User: A valine on a target helix sits in the middle of this site, ringed by binder side chains. The target is a bacterial protein of the polyketide cyclase / dehydrase and lipid transport family, and the design is a 65-residue minibinder.

Target: MRSRHVSVWIEAPPDAVYVFASDPGEWPRWAAGLAQGGLRLTAEGWIADSPMGIVRVSFTPANTHGVLDHVVELPSGERVYNPLRVVPAGENESRCEVVFTVRQRAGMTDEQFDADVAAVEADLERLRALLER

Starting binder: MYEDMSGEELYEYLKENMTEEEMKEEIKEMAKELLKEGPYILQFLQYLFRNDPDTFFEVMRELYS

Structure prediction before any mutation:
Amino acid sequence: MRSRHVSVWIEAPPDAVYVFASDPGEWPRWAAGLAQGGLRLTAEGWIADSPMGIVRVSFTPANTHGVLDHVVELPSGERVYNPLRVVPAGENESRCEVVFTVRQRAGMTDEQFDADVAAVEADLERLRALLER
Amino acid sequence: MYEDMSGEELYEYLKENMTEEEMKEEIKEMAKELLKEGPYILQFLQYLFRNDPDTFFEVMRELYS
């Protein structure tokens, strides 16, 4: 079982990045999979469509530690935990690094895992572009 | 005192009741003091990002300067 810690440096203050990235309604602007799935808030929480059916996304409550961890619950009932963090960086912690941990799940081929890593790299690049104005 | 307003209501209140420079200072003080202490300031700043991103980035950069 493997993981890859995918990161991007963002030339913006960590709190600015957290303000944007902690808003689940804005995630479709950078997270391509959730954009494609039509991430939306319902009475049952945040949901999105996927090739496997409707998934439920649970986000970490607002916090002061840059924690954006979220859980995707598949229609099978399998829960996928996704670590995502805004980490202060640079002089006087005035910049940041955003780190996403991609994990190879049971039954996922190396090719599928590499594709997930590449997709997250692209997502983080879109996030950087939105925040480096 | 601002807690009962939506982000839109708070933004319009600030614009209507002070100069642009006073508004930026007020928003800076909110972001400086309350970002760590409650969800309603976070929600306002999320509104500000969506609706006045130039002001948002100016204020947030000044906090770290």
């Amino acid at each position: 079982m493997r993981s890859r810690h995918v990161s991007v440096w963002i030339e913006a203050p960590p709190d600015a990045v957290y303000v944007f990235a902690s808003d689940p309604g804005e995630w479709p602007r950078w997270a391509a999979g959730l954009a494609q799935g039509g991430l939306r808030l319902t009475a049952e929480g945040w949901i999105a469509d996927s090739p496997m059916g409707i998934v439920r996304v649970s986000f970490t409550p607002a916090n002061t530690h840059g924690v954006l961890d979220h859980v995707v619950e598949l229609p099978s009932g399998e829960r996928v935990y996704n670590p995502l963090r805004v980490v202060p960086a640079g002089e006087n912690e005035s910049r940041c690094e955003v780190v996403f941990t991609v994990r190879q799940r049971a039954g996922m081929t190396d090719e599928q895992f590499d594709a997930d890593v590449a997709a997250v790299e692209a997502d983080l690049e879109r996030l950087r572009a939105l925040l480096e104005r | 005192m601002y807690e009962d307003m939506s982000g839109e209501e708070l933004y319009e209140y600030l614009k209507e009741n002070m100069t642009e420079e006073e508004m930026k200072e007020e928003i800076k003080e909110m972001a400086k003091e309350l970002l760590k202490e409650g969800p309603y300031i976070l929600q306002f700043l999320q509104y500000l990002f969506r609706n006045d991103p130039d002001t948002f980035f100016e204020v947030m950069r000044e906090l770290y300067s």

How do they meet?

Model: That valine is the target's V19, touched by L42, L45 and Q46 from binder helix 3 and F56 from helix 4. Around it, binder F49 meets target F20 and L131, while binder R50 forms salt bridges with target D23 and E26. Every gain, loss or lack of change described here is a computed estimate rather than a measurement, as is every structure.

User: What does the binder mutation K36E do?

Model: K36 sits in the loop before helix 3, with no stable target contact. The mutation is predicted to be strongly deleterious. The mutant has no reliable binding pose, which direct contacts don't explain. The reversed charge may be repelled by the target's nearby D15.

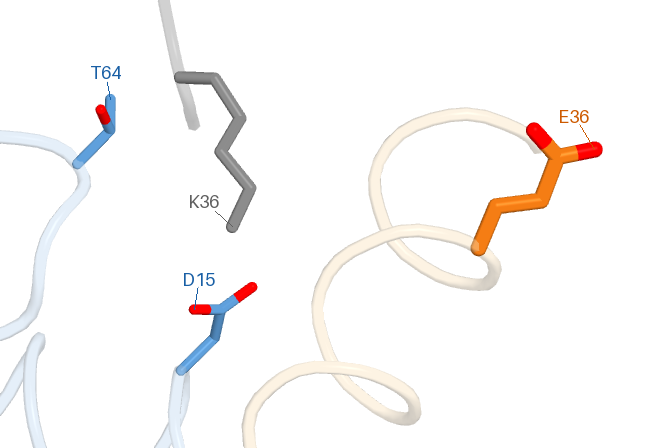
K36E overlaid on the earlier pose near target D15 and T64, with the old side chain gray, the new one orange and target residues blue. Here and below, any dashes link polar atoms that lie close in one sampled model; the text follows the consensus of the predictions, so the two can differ.

User: And L35I with F57W?

Model: Loop residue L35 touches target D15, and F57 in helix 4 rests against target L131 and R133. Together the mutations are predicted to be highly deleterious, leaving no dependable pose. Either isoleucine's branching or tryptophan's bulk could be responsible.

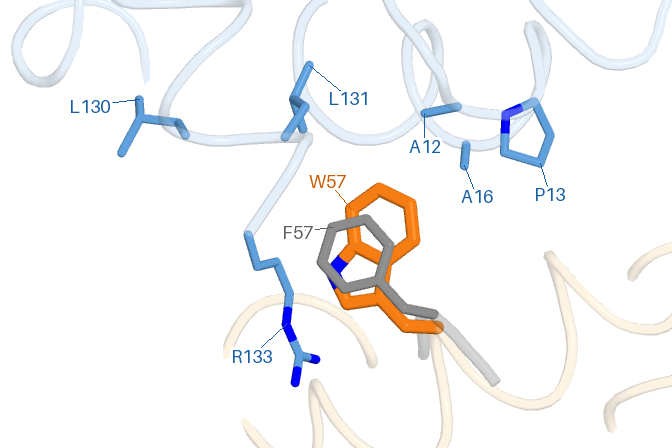
F57W with target P13, A16, L131 and R133.

User: What about L42V?

Model: L42 lies against target Y18 and V19. Shortening it is predicted to be strongly deleterious, and the binder can no longer be placed with confidence. Valine is still hydrophobic, but probably cannot reach far enough to cover this patch.

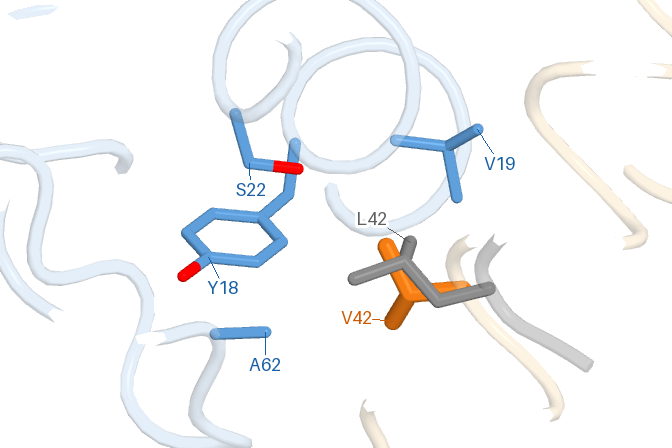
L42V with target Y18, V19 and S22.

User: How does K36S with F49V fare?

Model: K36 has no regular partner, whereas F49 in helix 3 covers target F20 and L131. This mutant is predicted to be severely deleterious. No clear pose emerges. Valine may leave a gap over F20, and losing the loop's positive charge may also matter.

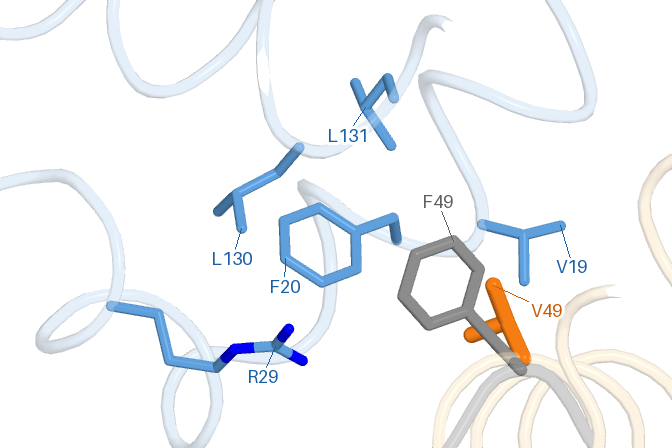
F49V with target V19, F20 and L131.

User: What happens with K36R?

Model: This replaces the same lysine, which makes no lasting contact. Arginine is predicted to be beneficial, and the mutant becomes the current lead. R36 makes no lasting contact either, so the reason is uncertain. A preference for positive charge near this acidic surface would fit the glutamate and serine results, though it doesn't explain arginine's advantage over lysine.

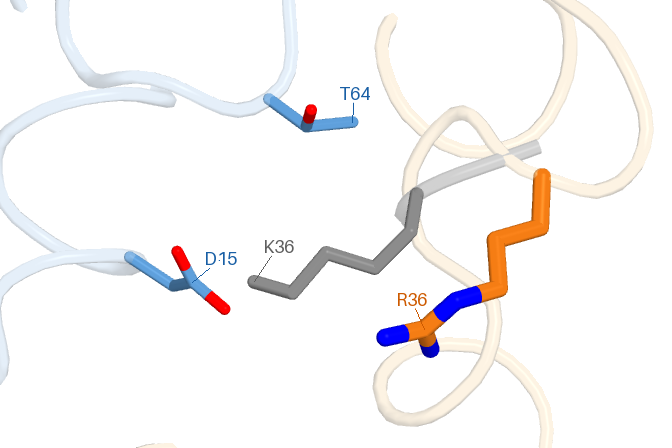
K36R with target D15 and T64.

User: Suppose E37G and I41L are added?

Model: Neither E37 in the loop nor I41 in helix 3 consistently touches the target. The pair is predicted to be neutral and is not kept. The new residues also stay clear of the interface, and binder Y64 loses its contact with target E93 at no apparent net cost.

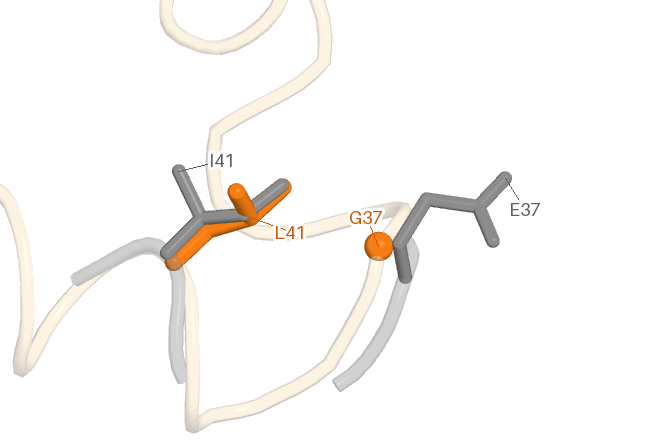
E37G and I41L, with no target residue close enough to draw.

User: What about R61N with Y64F?

Model: Both are in helix 4. In the current lead, R61 touches target P13, while Y64 nestles among target P13, P14, D15, E93 and S94 and hydrogen-bonds to D15. The combination is predicted to be strongly deleterious, with no trustworthy pose. Losing the tyrosine hydroxyl is a plausible cause, but R61N could contribute.

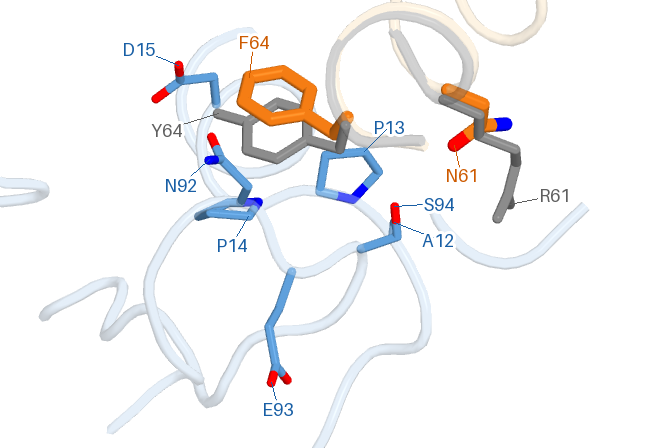
Y64F and R61N with target P13, P14, D15, E93 and S94.

User: And Y64G alone?

Model: This removes the whole side chain from that same niche around target P13 to D15. It is predicted to be highly deleterious. The mutant finds no settled position, probably because both ring packing and the hydrogen bond disappear. Glycine may also loosen the helix.

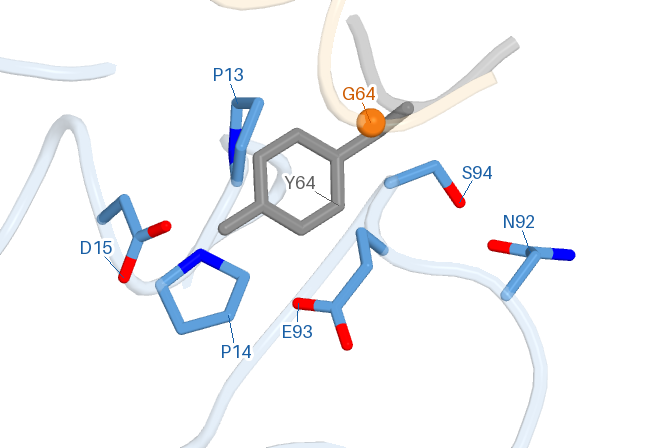
Y64G with target P13, P14, D15, E93 and S94.

User: What do L34F and L35A do together?

Model: In the current lead's loop, L34 touches target D15 and V19, and L35 now lies against target N63 and T64. The net effect is predicted to be neutral, so neither mutation is retained. F34 meets target D15 and Y18, while A35 reaches only T64. A gain from the ring might offset a loss from the shorter neighbour.

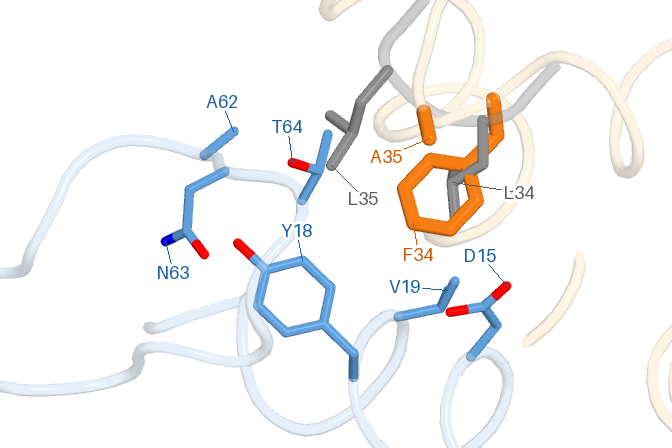
L34F and L35A with target D15, Y18, V19, N63 and T64.

User: How about S6T with E37G?

Model: Both are loop positions without persistent target contacts. This mutant is predicted to be beneficial and becomes the current lead, with K36R retained. T6 and G37 gain no partners, so contacts don't account for it. Glycine might ease the loop's turn or remove an unfavorable charge, but E37G with I41L is predicted to be neutral, and neither mutation can take sole credit.

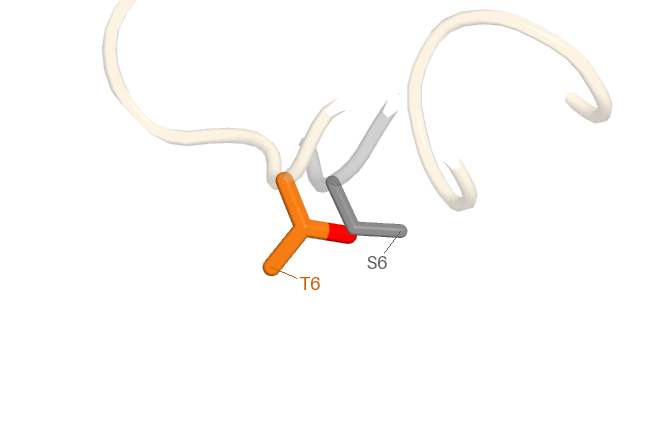
S6T, with no target residue near enough to show.

User: What follows from L45E and F57Y?

Model: L45 sits on target V19, and F57 on target L131 and R133. Changing both is predicted to be severely deleterious. There is no reliable pose. Burying glutamate against valine is likely costly, although the tyrosine's share is unresolved.

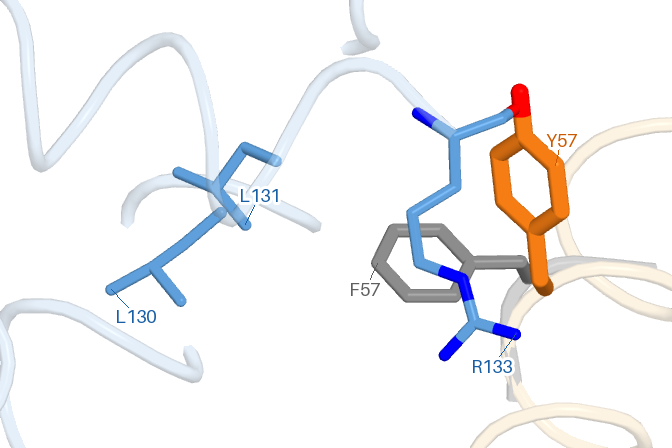
F57Y overlaid on the earlier pose, with target L130, L131 and R133.

User: And L42A with F57W?

Model: L42 covers target Y18 and V19, while F57 leans on target L131 and R133. The pair is predicted to be strongly deleterious and yields no convincing placement. Alanine presumably falls short as valine seems to, and tryptophan may add crowding.

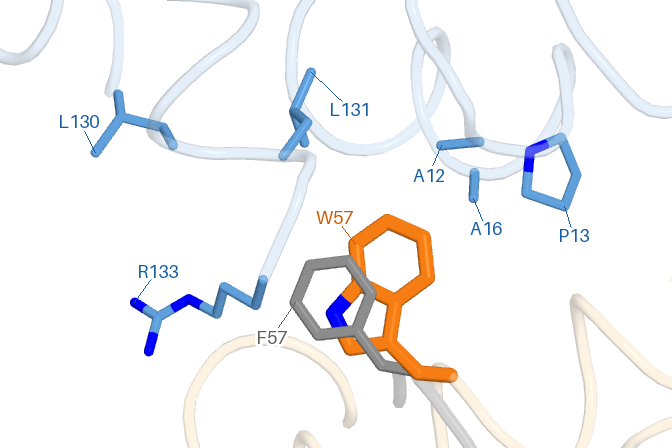
F57W with target P13, A16, L131 and R133.

User: What about L34K with F56W?

Model: L34 contacts target D15 and V19, and F56 fits against target A16 and V19. These mutations are predicted to be highly deleterious together. The binder's position becomes uncertain, perhaps because a charge, a larger ring or both disturb the nonpolar cluster around that valine.

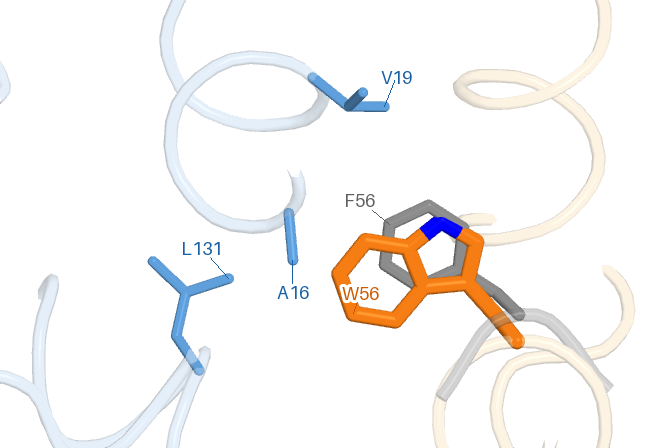
F56W with target A16, V19 and L131.

User: How does F57Y do alongside R61N?

Model: F57 touches target L131 and R133, and in the current lead R61 hydrogen-bonds to the backbone of R133. The mutant is predicted to be deleterious. Y57 keeps the same partners, but N61 loses the hydrogen bond and only grazes target P13, which may explain the decline. Since a pose survives here, L45E and Y64F look likelier to drive the larger losses in their respective pairs.

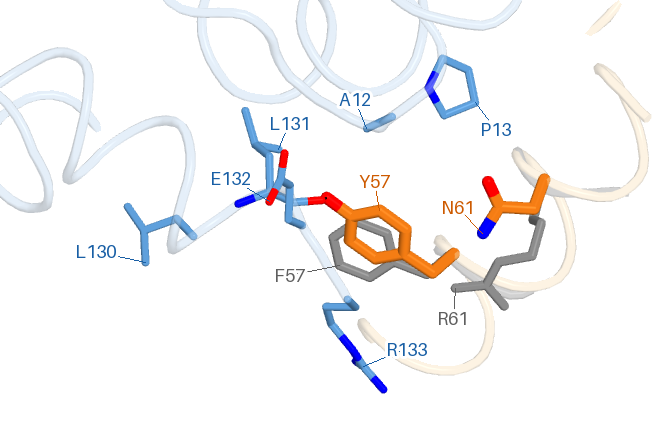
F57Y and R61N with target P13, L131 and R133.

User: What about L34F with F49L?

Model: L34 rests on target D15 and V19, and F49 now touches only target F20. The combination is predicted to be beneficial, making it the current lead. F34 keeps both partners and adds target Y18, L49 still covers F20, and binder L35 gains target A62. The ring plausibly fills out the loop's packing when L35 is intact, and leucine may have the reach that valine lacks at binder position 49. Neither mutation's contribution is isolated.

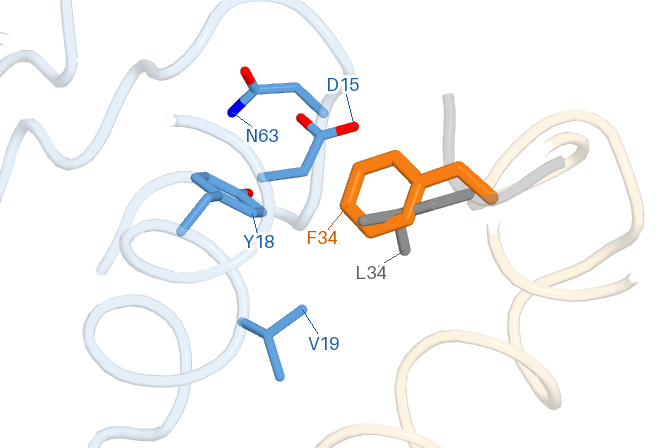
L34F with target D15, Y18, V19 and N63.

User: And L35Y with L42F?

Model: L35 lies along target A62, N63 and T64, and L42 touches target V19. Making both aromatic is predicted to be strongly deleterious. No dependable pose remains, suggesting that one or both rings are too bulky.

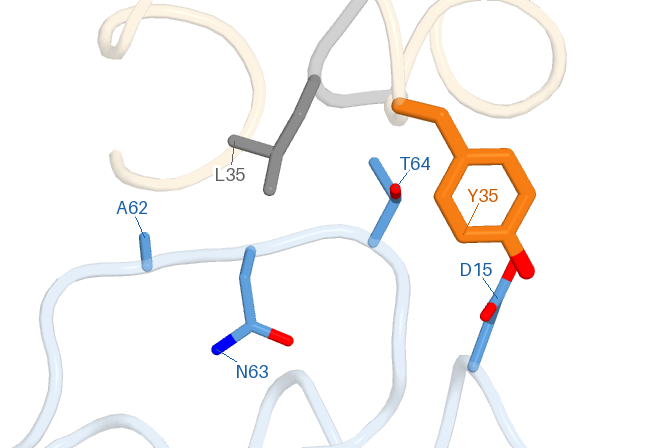
L35Y overlaid on the earlier pose, with target D15, A62, N63 and T64.

User: What do L42Y and F57Q do?

Model: L42 meets target V19, and F57 lies against target R133. This mutant is predicted to be severely deleterious, with no well-defined pose. Tyrosine may crowd a space suited to leucine, while glutamine gives up a broad nonpolar face. Either could account for the loss.

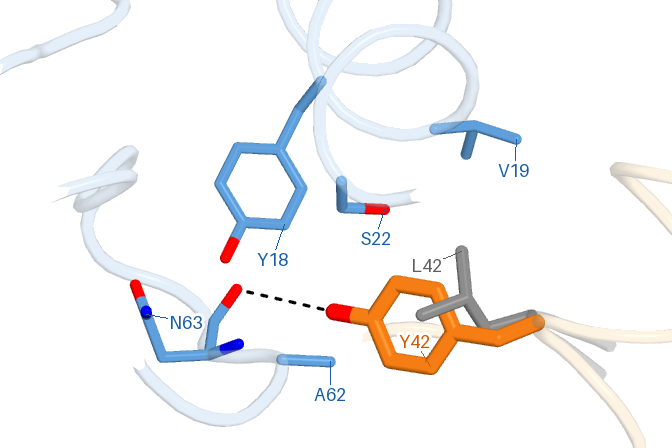
L42Y with target Y18, V19, S22 and A62.

User: Which design comes out best overall?

Model: The one carrying S6T, L34F, K36R, E37G and F49L. Together these are predicted to be strongly beneficial relative to the start, and the interface is modelled with confidence.

Final binder: MYEDMTGEELYEYLKENMTEEEMKEEIKEMAKEFLRGGPYILQFLQYLLRNDPDTFFEVMRELYS

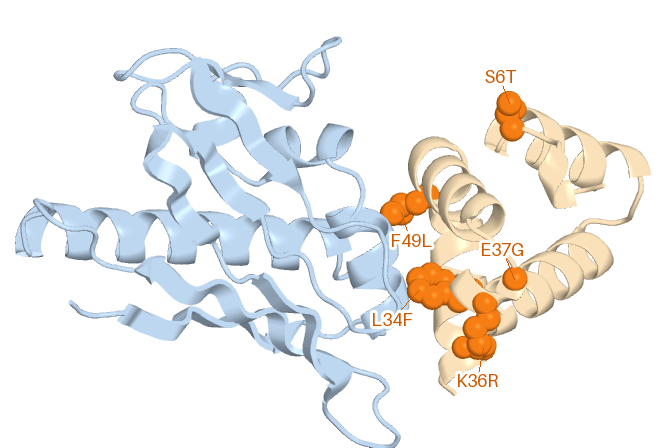
The final complex, with the target pale blue, the binder pale orange and side chains that differ from the start as orange spheres.

User: So what does this target want from a binder?

Model: The predictions favor a closely fitted hydrophobic collar around target V19, made of binder F34, L42, L45 and F56. Binder L49 extends it over target F20, M60 over target D15 and A16, and L35 along target A62 to T64. At the edges, the favored design sets binder F57 against target R133 and binder Y64 against target P13 to D15, hydrogen-bonded to D15. Binder Q46 hydrogen-bonds to target S22 and binder R50 pairs with target D23, though no mutant probes Q46, R50 or M60.

Single mutations give the clearest predicted preferences in the binder: leucine at 42, tyrosine at 64, and arginine at 36 despite its lack of a stable contact. They argue against shortening 42, stripping 64 or making 36 acidic. Less certainly, since the mutations come in pairs, the predictions disfavor charges at 34 or 45, aromatic rings at 35 or 42, valine at 49, asparagine at 61, and replacing the phenylalanines at 56 and 57.